# Design review: a nanobody against a gammaproteobacterial phosphotransferase

Target, a phosphotransferase from Gammaproteobacteria (possibly a single domain): MCLLEAVLAWDEQTIRCTTDSHRDPRNPLRSDERLSALHLCEYGAQAMAVHGGLLARLEHGGTAAPGMLAALREVEFAVERIDDIEGPLTVVAHKKIVGPTGWLYEFEVAAGARWLARGRVSVIRP

Starting nanobody, numbered sequentially along the chain: QVQLVESGGGLVQAGGSLRLSCAASESISKFLAVGWFRQAPGPEREFVATINSNERGTYYRNSVKGRFTISRDNAKNTVYLQMNNMKPEDTAVYYCAALTIKFGGEPEFKFYWGQGTQVTVSS

The two are predicted to dock like this:
Amino acid sequence: MCLLEAVLAWDEQTIRCTTDSHRDPRNPLRSDERLSALHLCEYGAQAMAVHGGLLARLEHGGTAAPGMLAALREVEFAVERIDDIEGPLTVVAHKKIVGPTGWLYEFEVAAGARWLARGRVSVIRP
Amino acid sequence: QVQLVESGGGLVQAGGSLRLSCAASESISKFLAVGWFRQAPGPEREFVATINSNERGTYYRNSVKGRFTISRDNAKNTVYLQMNNMKPEDTAVYYCAALTIKFGGEPEFKFYWGQGTQVTVSS
Repeated sequence: MCLLEAVLAWDEQTIRCTTDSHRDPRNPLRSDERLSALHLCEYGAQAMAVHGGLLARLEHGGTAAPGMLAALREVEFAVERIDDIEGPLTVVAHKKIVGPTGWLYEFEVAAGARWLARGRVSVIRP
Repeated sequence: QVQLVESGGGLVQAGGSLRLSCAASESISKFLAVGWFRQAPGPEREFVATINSNERGTYYRNSVKGRFTISRDNAKNTVYLQMNNMKPEDTAVYYCAALTIKFGGEPEFKFYWGQGTQVTVSS
């Protein structure tokens, strides 16, 4: 299930994506018509996966195997639910280089200037 | 469907310059990225440079940074690669490529490729 709808910008280190899927009443992550802010971790992880997939395809001439997610860490939320947040979400992932066998992404999710979540995702190269 | 047509290839002396053009049959702003790959004799195309959908984001292979500049003209649906201070190792067939992403189920990437244009750098 892809929660993102478009890529707004990217470079070697960063990707910025956008979506309105949090307001879609058919969103399968809803429970009792509400969408928990905990699902913003999946938004962050998907932005990272898009960025990693994009870079890998460029580096390997149009083909690539994706990296492996290892852990979510240091996740913080400013809200408890997101189904009622107006306007699109912006999901930003920043690639960091940590070591030879893997790397770290930091992600942030916002609605306009309103910060909603941030966290870190570790990736291991298989 | 999507057509990409390269031009500007040819023979150049080491240290010289060439400018490649890639004309697209559709608006280049609709692609996630448009850019250049190259293939010397050998099995794989290697990445050279891309310019993303907002034209302020560029991404270069390390070996061409500072020597090559990618740019675009949205009104002409054309992407350019300015290649300066060229070296014999830049000799290759250069391909224009456009990359799309489709969201829905899993994210799906698709490349569209041009026919290629030969660039030869003599020592």

All structures and binding outcomes here were computed, and none was measured.

## 1. Y59F, G104D and F109R

In the starting binder, Y59 in CDR2 lay against target W10, E12, L55 and L58. In CDR3, G104 grazed target C2, and F109 rested on target G53, L54 and R57. This mutant was predicted to be a far poorer binder than the start and was dropped.

It could not be placed reliably on the target. F109R may have put a positive charge beside target R57, but its effect was not isolated.

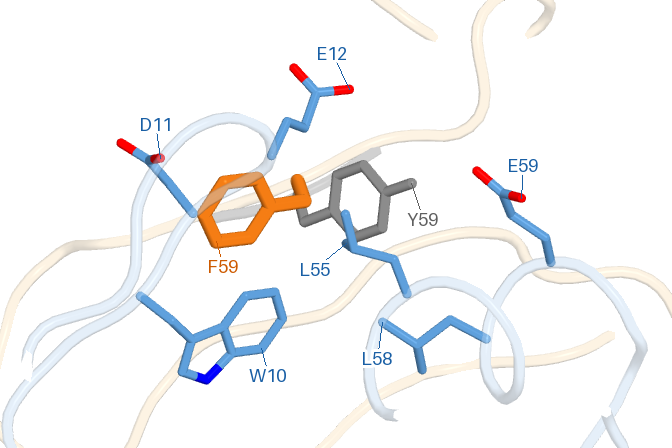
Y59F laid onto the earlier pose near target W10, E12, L55 and L58, with the old side chain gray, the new one orange and target residues blue. Dashes in these pictures mark polar contacts in a single prediction; a bond that most other predictions lack is treated as absent in the text.

## 2. N52I, F103W and G105K

Binder N52 in CDR2 touched target W10 and hydrogen-bonded to its backbone. In CDR3, F103 covered target C2 and L4 through V7, while G105 bonded backbone to backbone with target C2. With these changes, the target was expected to be held more weakly, so none was kept.

I52 touched target W10 and D11 without the hydrogen bond. W103 and K105 added bonds to the backbones of target E5 and M1, respectively, but binder A33 left target W10 and binder I101 left target V50. The losses may have outweighed the gains.

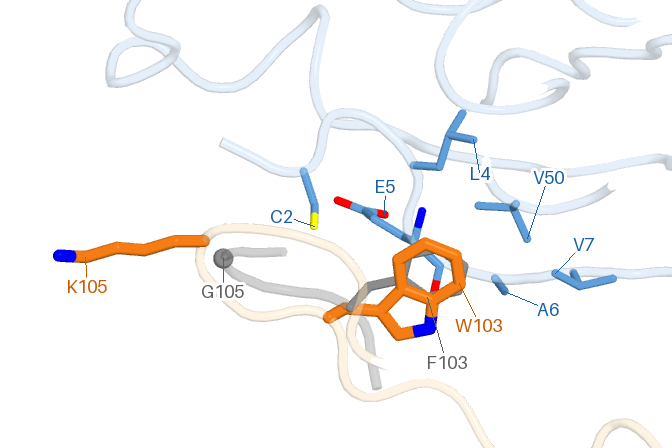
F103W and G105K beside target C2, L4 through V7, and V50.

## 3. N52W, N54I and P107F

Binder N52 bonded to target W10, its CDR2 neighbor N54 touched target A9, and P107 in CDR3 met target C2 and V50. The bottom line was much poorer predicted binding, and the starting design stayed.

No dependable binding geometry emerged. Large rings at positions 52 and 107 may have crowded sites that fitted compact residues.

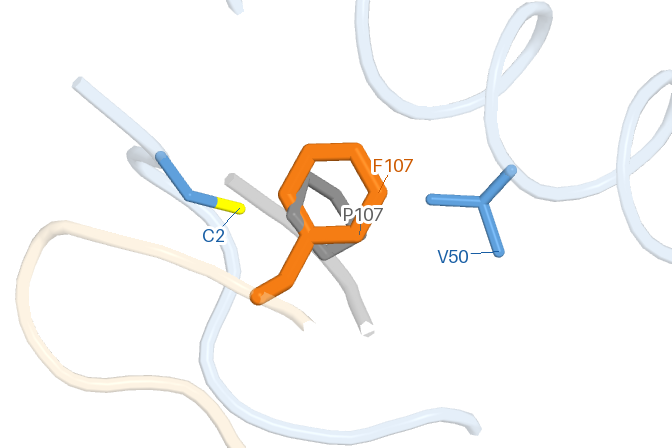
P107F laid onto the earlier pose beside target C2 and V50.

## 4. E55S

Binder E55 in CDR2 had no consistent contact with the target. E55S was evaluated for its effect on binding, and the computed call was neutral. It was not carried forward.

S55 also made no lasting contact, suggesting that the charge here mattered little.

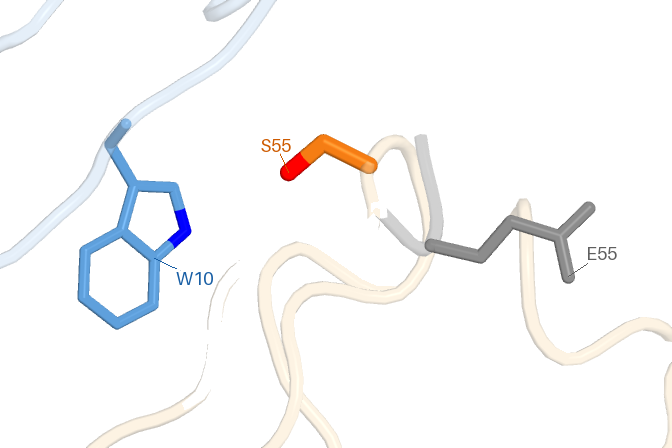
E55S shown with target W10.

## 5. T50R, N52M and I101M

In the binder's CDR2, T50 brushed target W10 and L58, and N52 bonded to target W10. I101 in CDR3 sat against target V50. Changed in this way, the binder was predicted to bind far less strongly, and the mutant was set aside.

Its position on the target was uncertain. Arginine may have been too long for position 50, and a methionine side chain could not replace the hydrogen bond of N52, though neither explanation was tested alone.

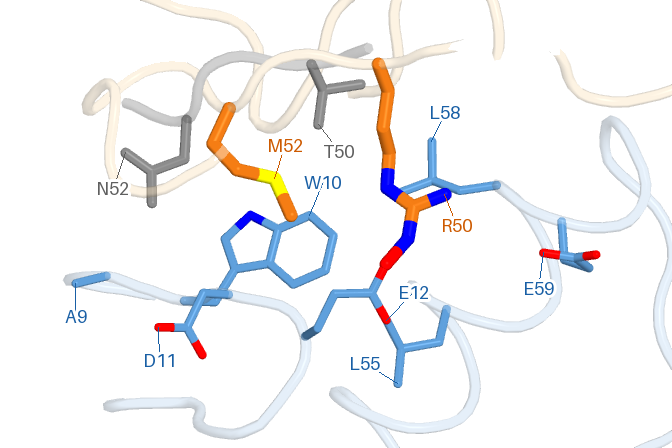
N52M and T50R near target A9 through E12, L55 and L58.

## 6. N52Q

This change lengthened binder N52, which held the backbone of target W10, while preserving its amide. The mutant was predicted to be on par with the best design so far, and N52 stayed.

Q52 kept both the hydrogen bond and the packing with target W10. A little extra length seemed tolerable when that bond survived.

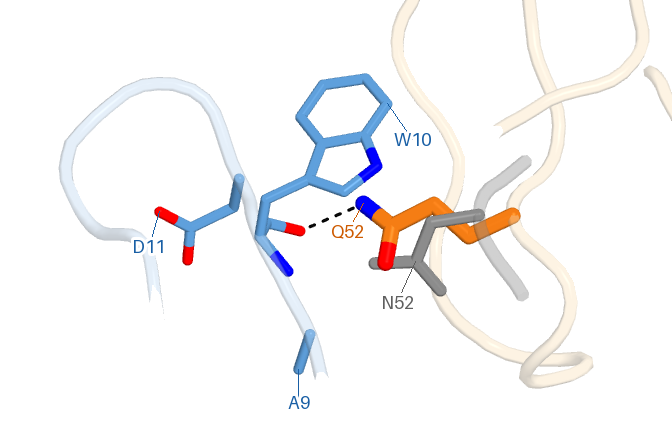
N52Q beside target A9, W10 and D11.

## 7. F103Y

This change added a hydroxyl to binder F103, whose ring lay across target C2 and L4 through V7. Were it adopted, the target was expected to be held more weakly, so it was discarded.

Y103 kept those contacts except target V7. Elsewhere, binder Y59 gained a bond to the backbone of target D11, while binder F37 lost target L58 and binder F111 lost target G62. The longer, more polar side chain may have shifted how the whole binder sat.

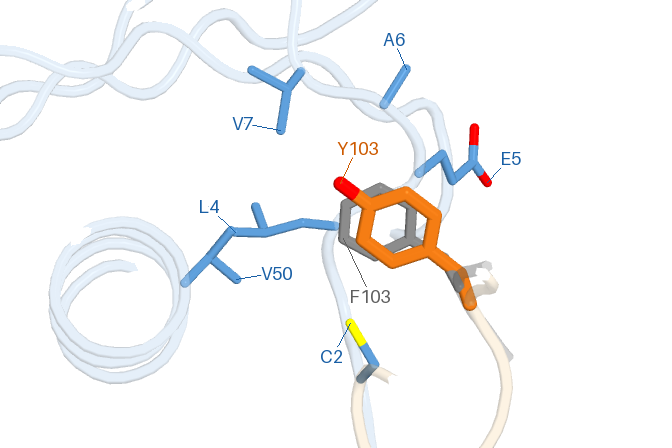
F103Y beside target C2, L4 through V7, and V50.

## 8. L32W, N54W and G104A

Binder L32 in CDR1 nestled against target V7, W10 and L54, with its backbone bonded to that tryptophan. Binder N54 touched target A9, and binder G104 skimmed target C2. The bottom line was much poorer modelled binding, and nothing was kept.

The complex could not be predicted with confidence. The added tryptophans plausibly demanded too much room, although losing the flexible glycine could also have contributed.

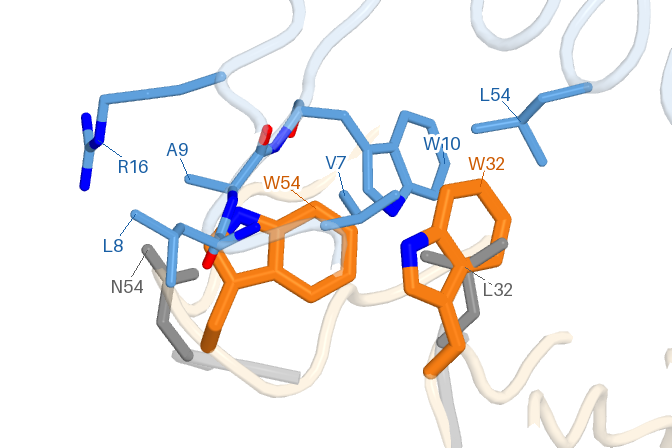
L32W and N54W laid onto the earlier pose near target V7, A9, W10 and L54.

## 9. S53E, Y59D and G105E

Binder S53 in CDR2 just reached target L8. Binder Y59 covered target W10, E12, L55 and L58, and binder G105 bonded to the backbone of target C2. On evaluation, the computed call was strongly unfavorable, and the start remained the best design so far.

No trustworthy arrangement was found. Y59D may have hurt by trading an aromatic surface for a negative charge near target E12 and the leucines, but the other new acids could have shared the blame.

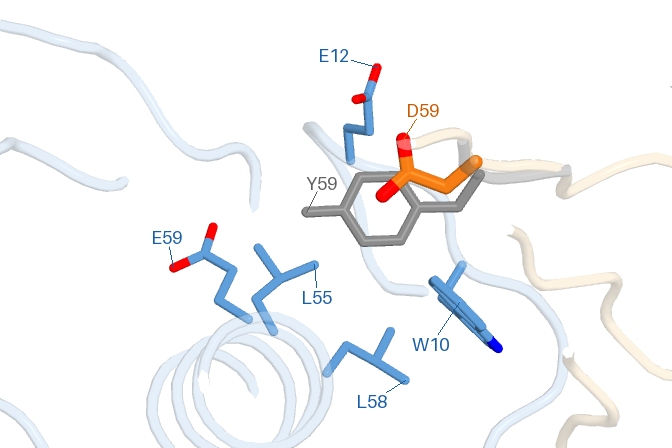
Y59D laid onto the earlier pose near target W10, E12, L55 and L58.

## 10. E106F

Binder E106 in CDR3 made only glancing contact with target M1. With E106F, the binder was predicted to bind about as strongly, and the change was not retained.

F106 merely brushed target C2, so the ring apparently found little surface to bury.

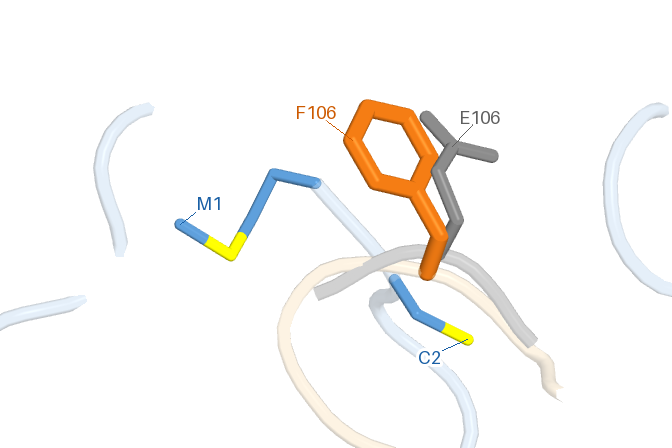
E106F beside target M1 and C2.

## 11. N52R, Y59I and F111L

Binder N52 and Y59 both contacted target W10, with Y59 extending to target E12, L55 and L58. F111 in CDR3 leaned on target R57 and G62. The mutant was predicted to be a poorer binder than the best design so far and was dropped.

Its contacts could not be assigned reliably. A long cation at position 52 may have disturbed the hydrogen bond there, and removing the aromatic rings probably reduced packing.

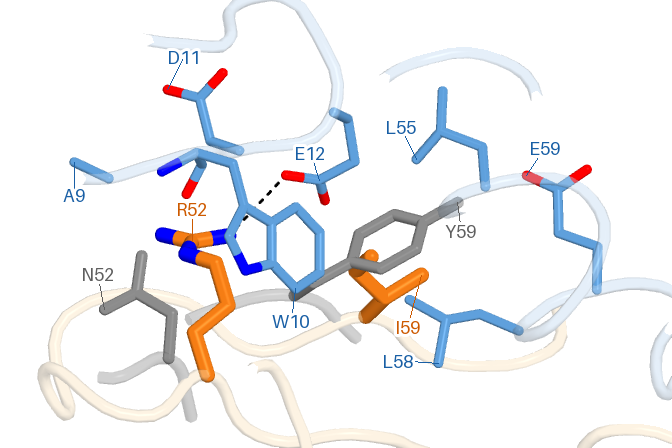
Y59I and N52R near target W10, D11, E12, L55 and L58.

## 12. N54S

This change shortened binder N54, which rested on target A9. With it, the target was expected to be held more tightly, and the mutant became the best design so far.

S54 only grazed target A9, so the contacts did not explain the gain. A smaller polar residue may have let CDR2 settle more easily against the target strand.

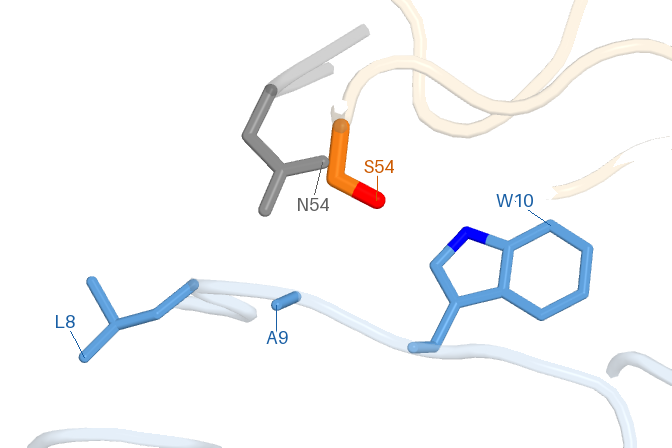
N54S beside target L8, A9 and W10.

## 13. L32I, L99I and F103L

These changes were made on top of N54S. Binder L32 contacted target V7, W10 and L54. In CDR3, L99 lightly touched target L54, and F103 covered target C2 and L4 through V7. The bottom line was improved predicted binding, and all three were carried forward.

I32 kept its bond and packing with target W10, I99 brushed target L54 and L58, and L103 kept its predecessor's contacts except target V7. Binder G104 gained a backbone bond with target L4, binder F111 reached target L58, and framework W113 reached target G61.

Both Y103 and L103 gave up target V7, with opposite outcomes, so that loss alone explained neither. A smaller nonpolar residue may have fitted better, but no single change could be credited.

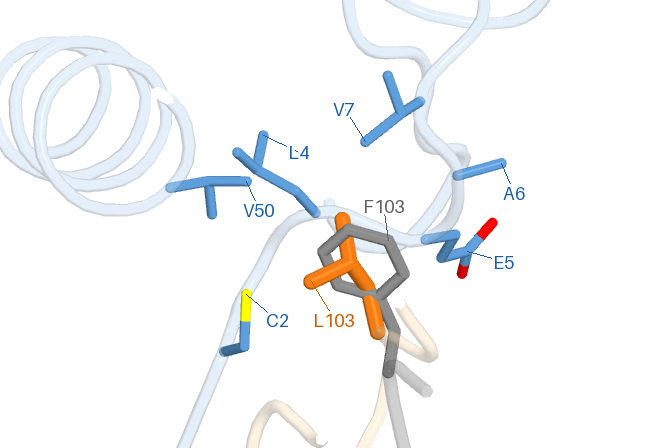
F103L beside target C2, L4 through V7, and V50.

## 14. V34I, N52D and G105R

In the updated binder, V34 in CDR1 had no stable target contact, N52 still bonded to target W10, and G105 now only skimmed target C2. The changes were evaluated together, and the computed call was favorable. This mutant became the best design so far.

I34 remained out of steady contact, D52 preserved the bond and packing with target W10, and R105 lightly touched target M1, E42, Q46 and A49. Binder F37, S54 and I99 gained packing on target G62, A9 and L54, respectively, while CDR3 lost packing on target C2 and its bond to target L4. Closer seating on the strand and helix may have outweighed those losses, though the individual contributions were unresolved.

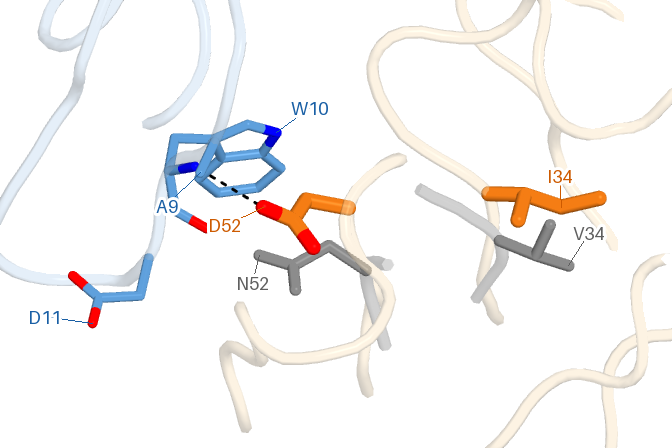
N52D and V34I shown with target A9, W10 and D11.

## 15. T50Y

Binder T50 in CDR2 by now rested against target L58. With T50Y, the binder was predicted to bind far less strongly, so threonine stayed.

Y50 still touched target L58, and binder F47 gained target E59. However, binder F37 and W113 lost target G62, and binder F111 lost target L58. The bulky ring probably displaced its neighbors from the end of the target helix.

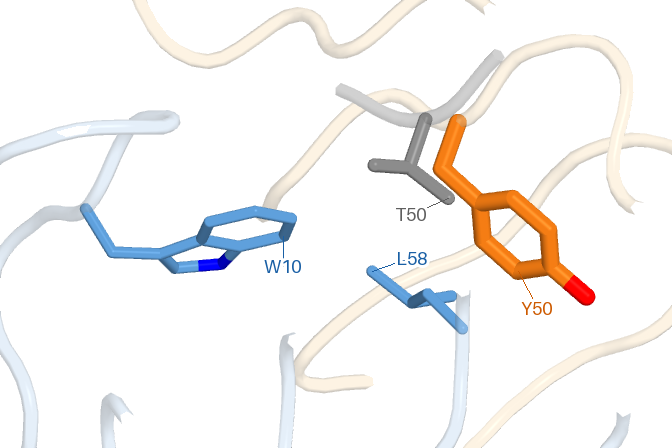
T50Y beside target W10 and L58.

## The resulting design

The best design overall was mutant 14, carrying L32I, V34I, N52D, N54S, L99I, F103L and G105R. It was predicted to bind far better than the start, with a confidently modelled interface.

Final sequence: QVQLVESGGGLVQAGGSLRLSCAASESISKFIAIGWFRQAPGPEREFVATIDSSERGTYYRNSVKGRFTISRDNAKNTVYLQMNNMKPEDTAVYYCAAITIKLGREPEFKFYWGQGTQVTVSS

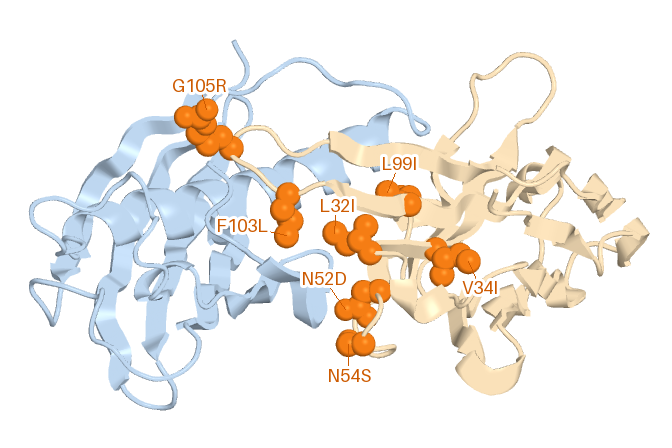
The whole final complex, with the target pale blue, the binder pale orange and side chains that differ from the start as orange spheres.

## What this target wants from a binder

The predictions favored a binder that gripped both the target strand around W10 and the helix from A49 to E59. On the strand, binder I32 and D52 hydrogen-bonded to target W10, binder A33 packed against it, and binder S54 met target A9. Position 52 appeared to need a modestly sized hydrogen-bonding side chain such as N, Q or D. Serine at 54 was the only change predicted to help on its own. At binder position 103, beside target L4 through A6, phenylalanine was favored over tyrosine, and leucine belonged to an improved combination.

Along the helix, the predictions favored broad hydrophobic cover. Binder I101, P107 and F109 gathered around target V50, and binder I32, I99 and F109 covered target L54. Binder F37, F47, T50, Y59 and F111 surrounded target L58. The binder's framework also held the edges, with R45 bonded to the backbone of target G61, W113 against target G62, and K65 in a salt bridge with target E12.

The clearest changes to avoid were tyrosines at binder positions 50 and 103, each unfavorable alone. With less certainty, because they came in combinations, the predictions also disfavored tryptophan at 32 or 54, arginine at 50, hydrophobic or basic residues at 52, phenylalanine at 107, and loss of the aromatic rings at 59, 109 or 111.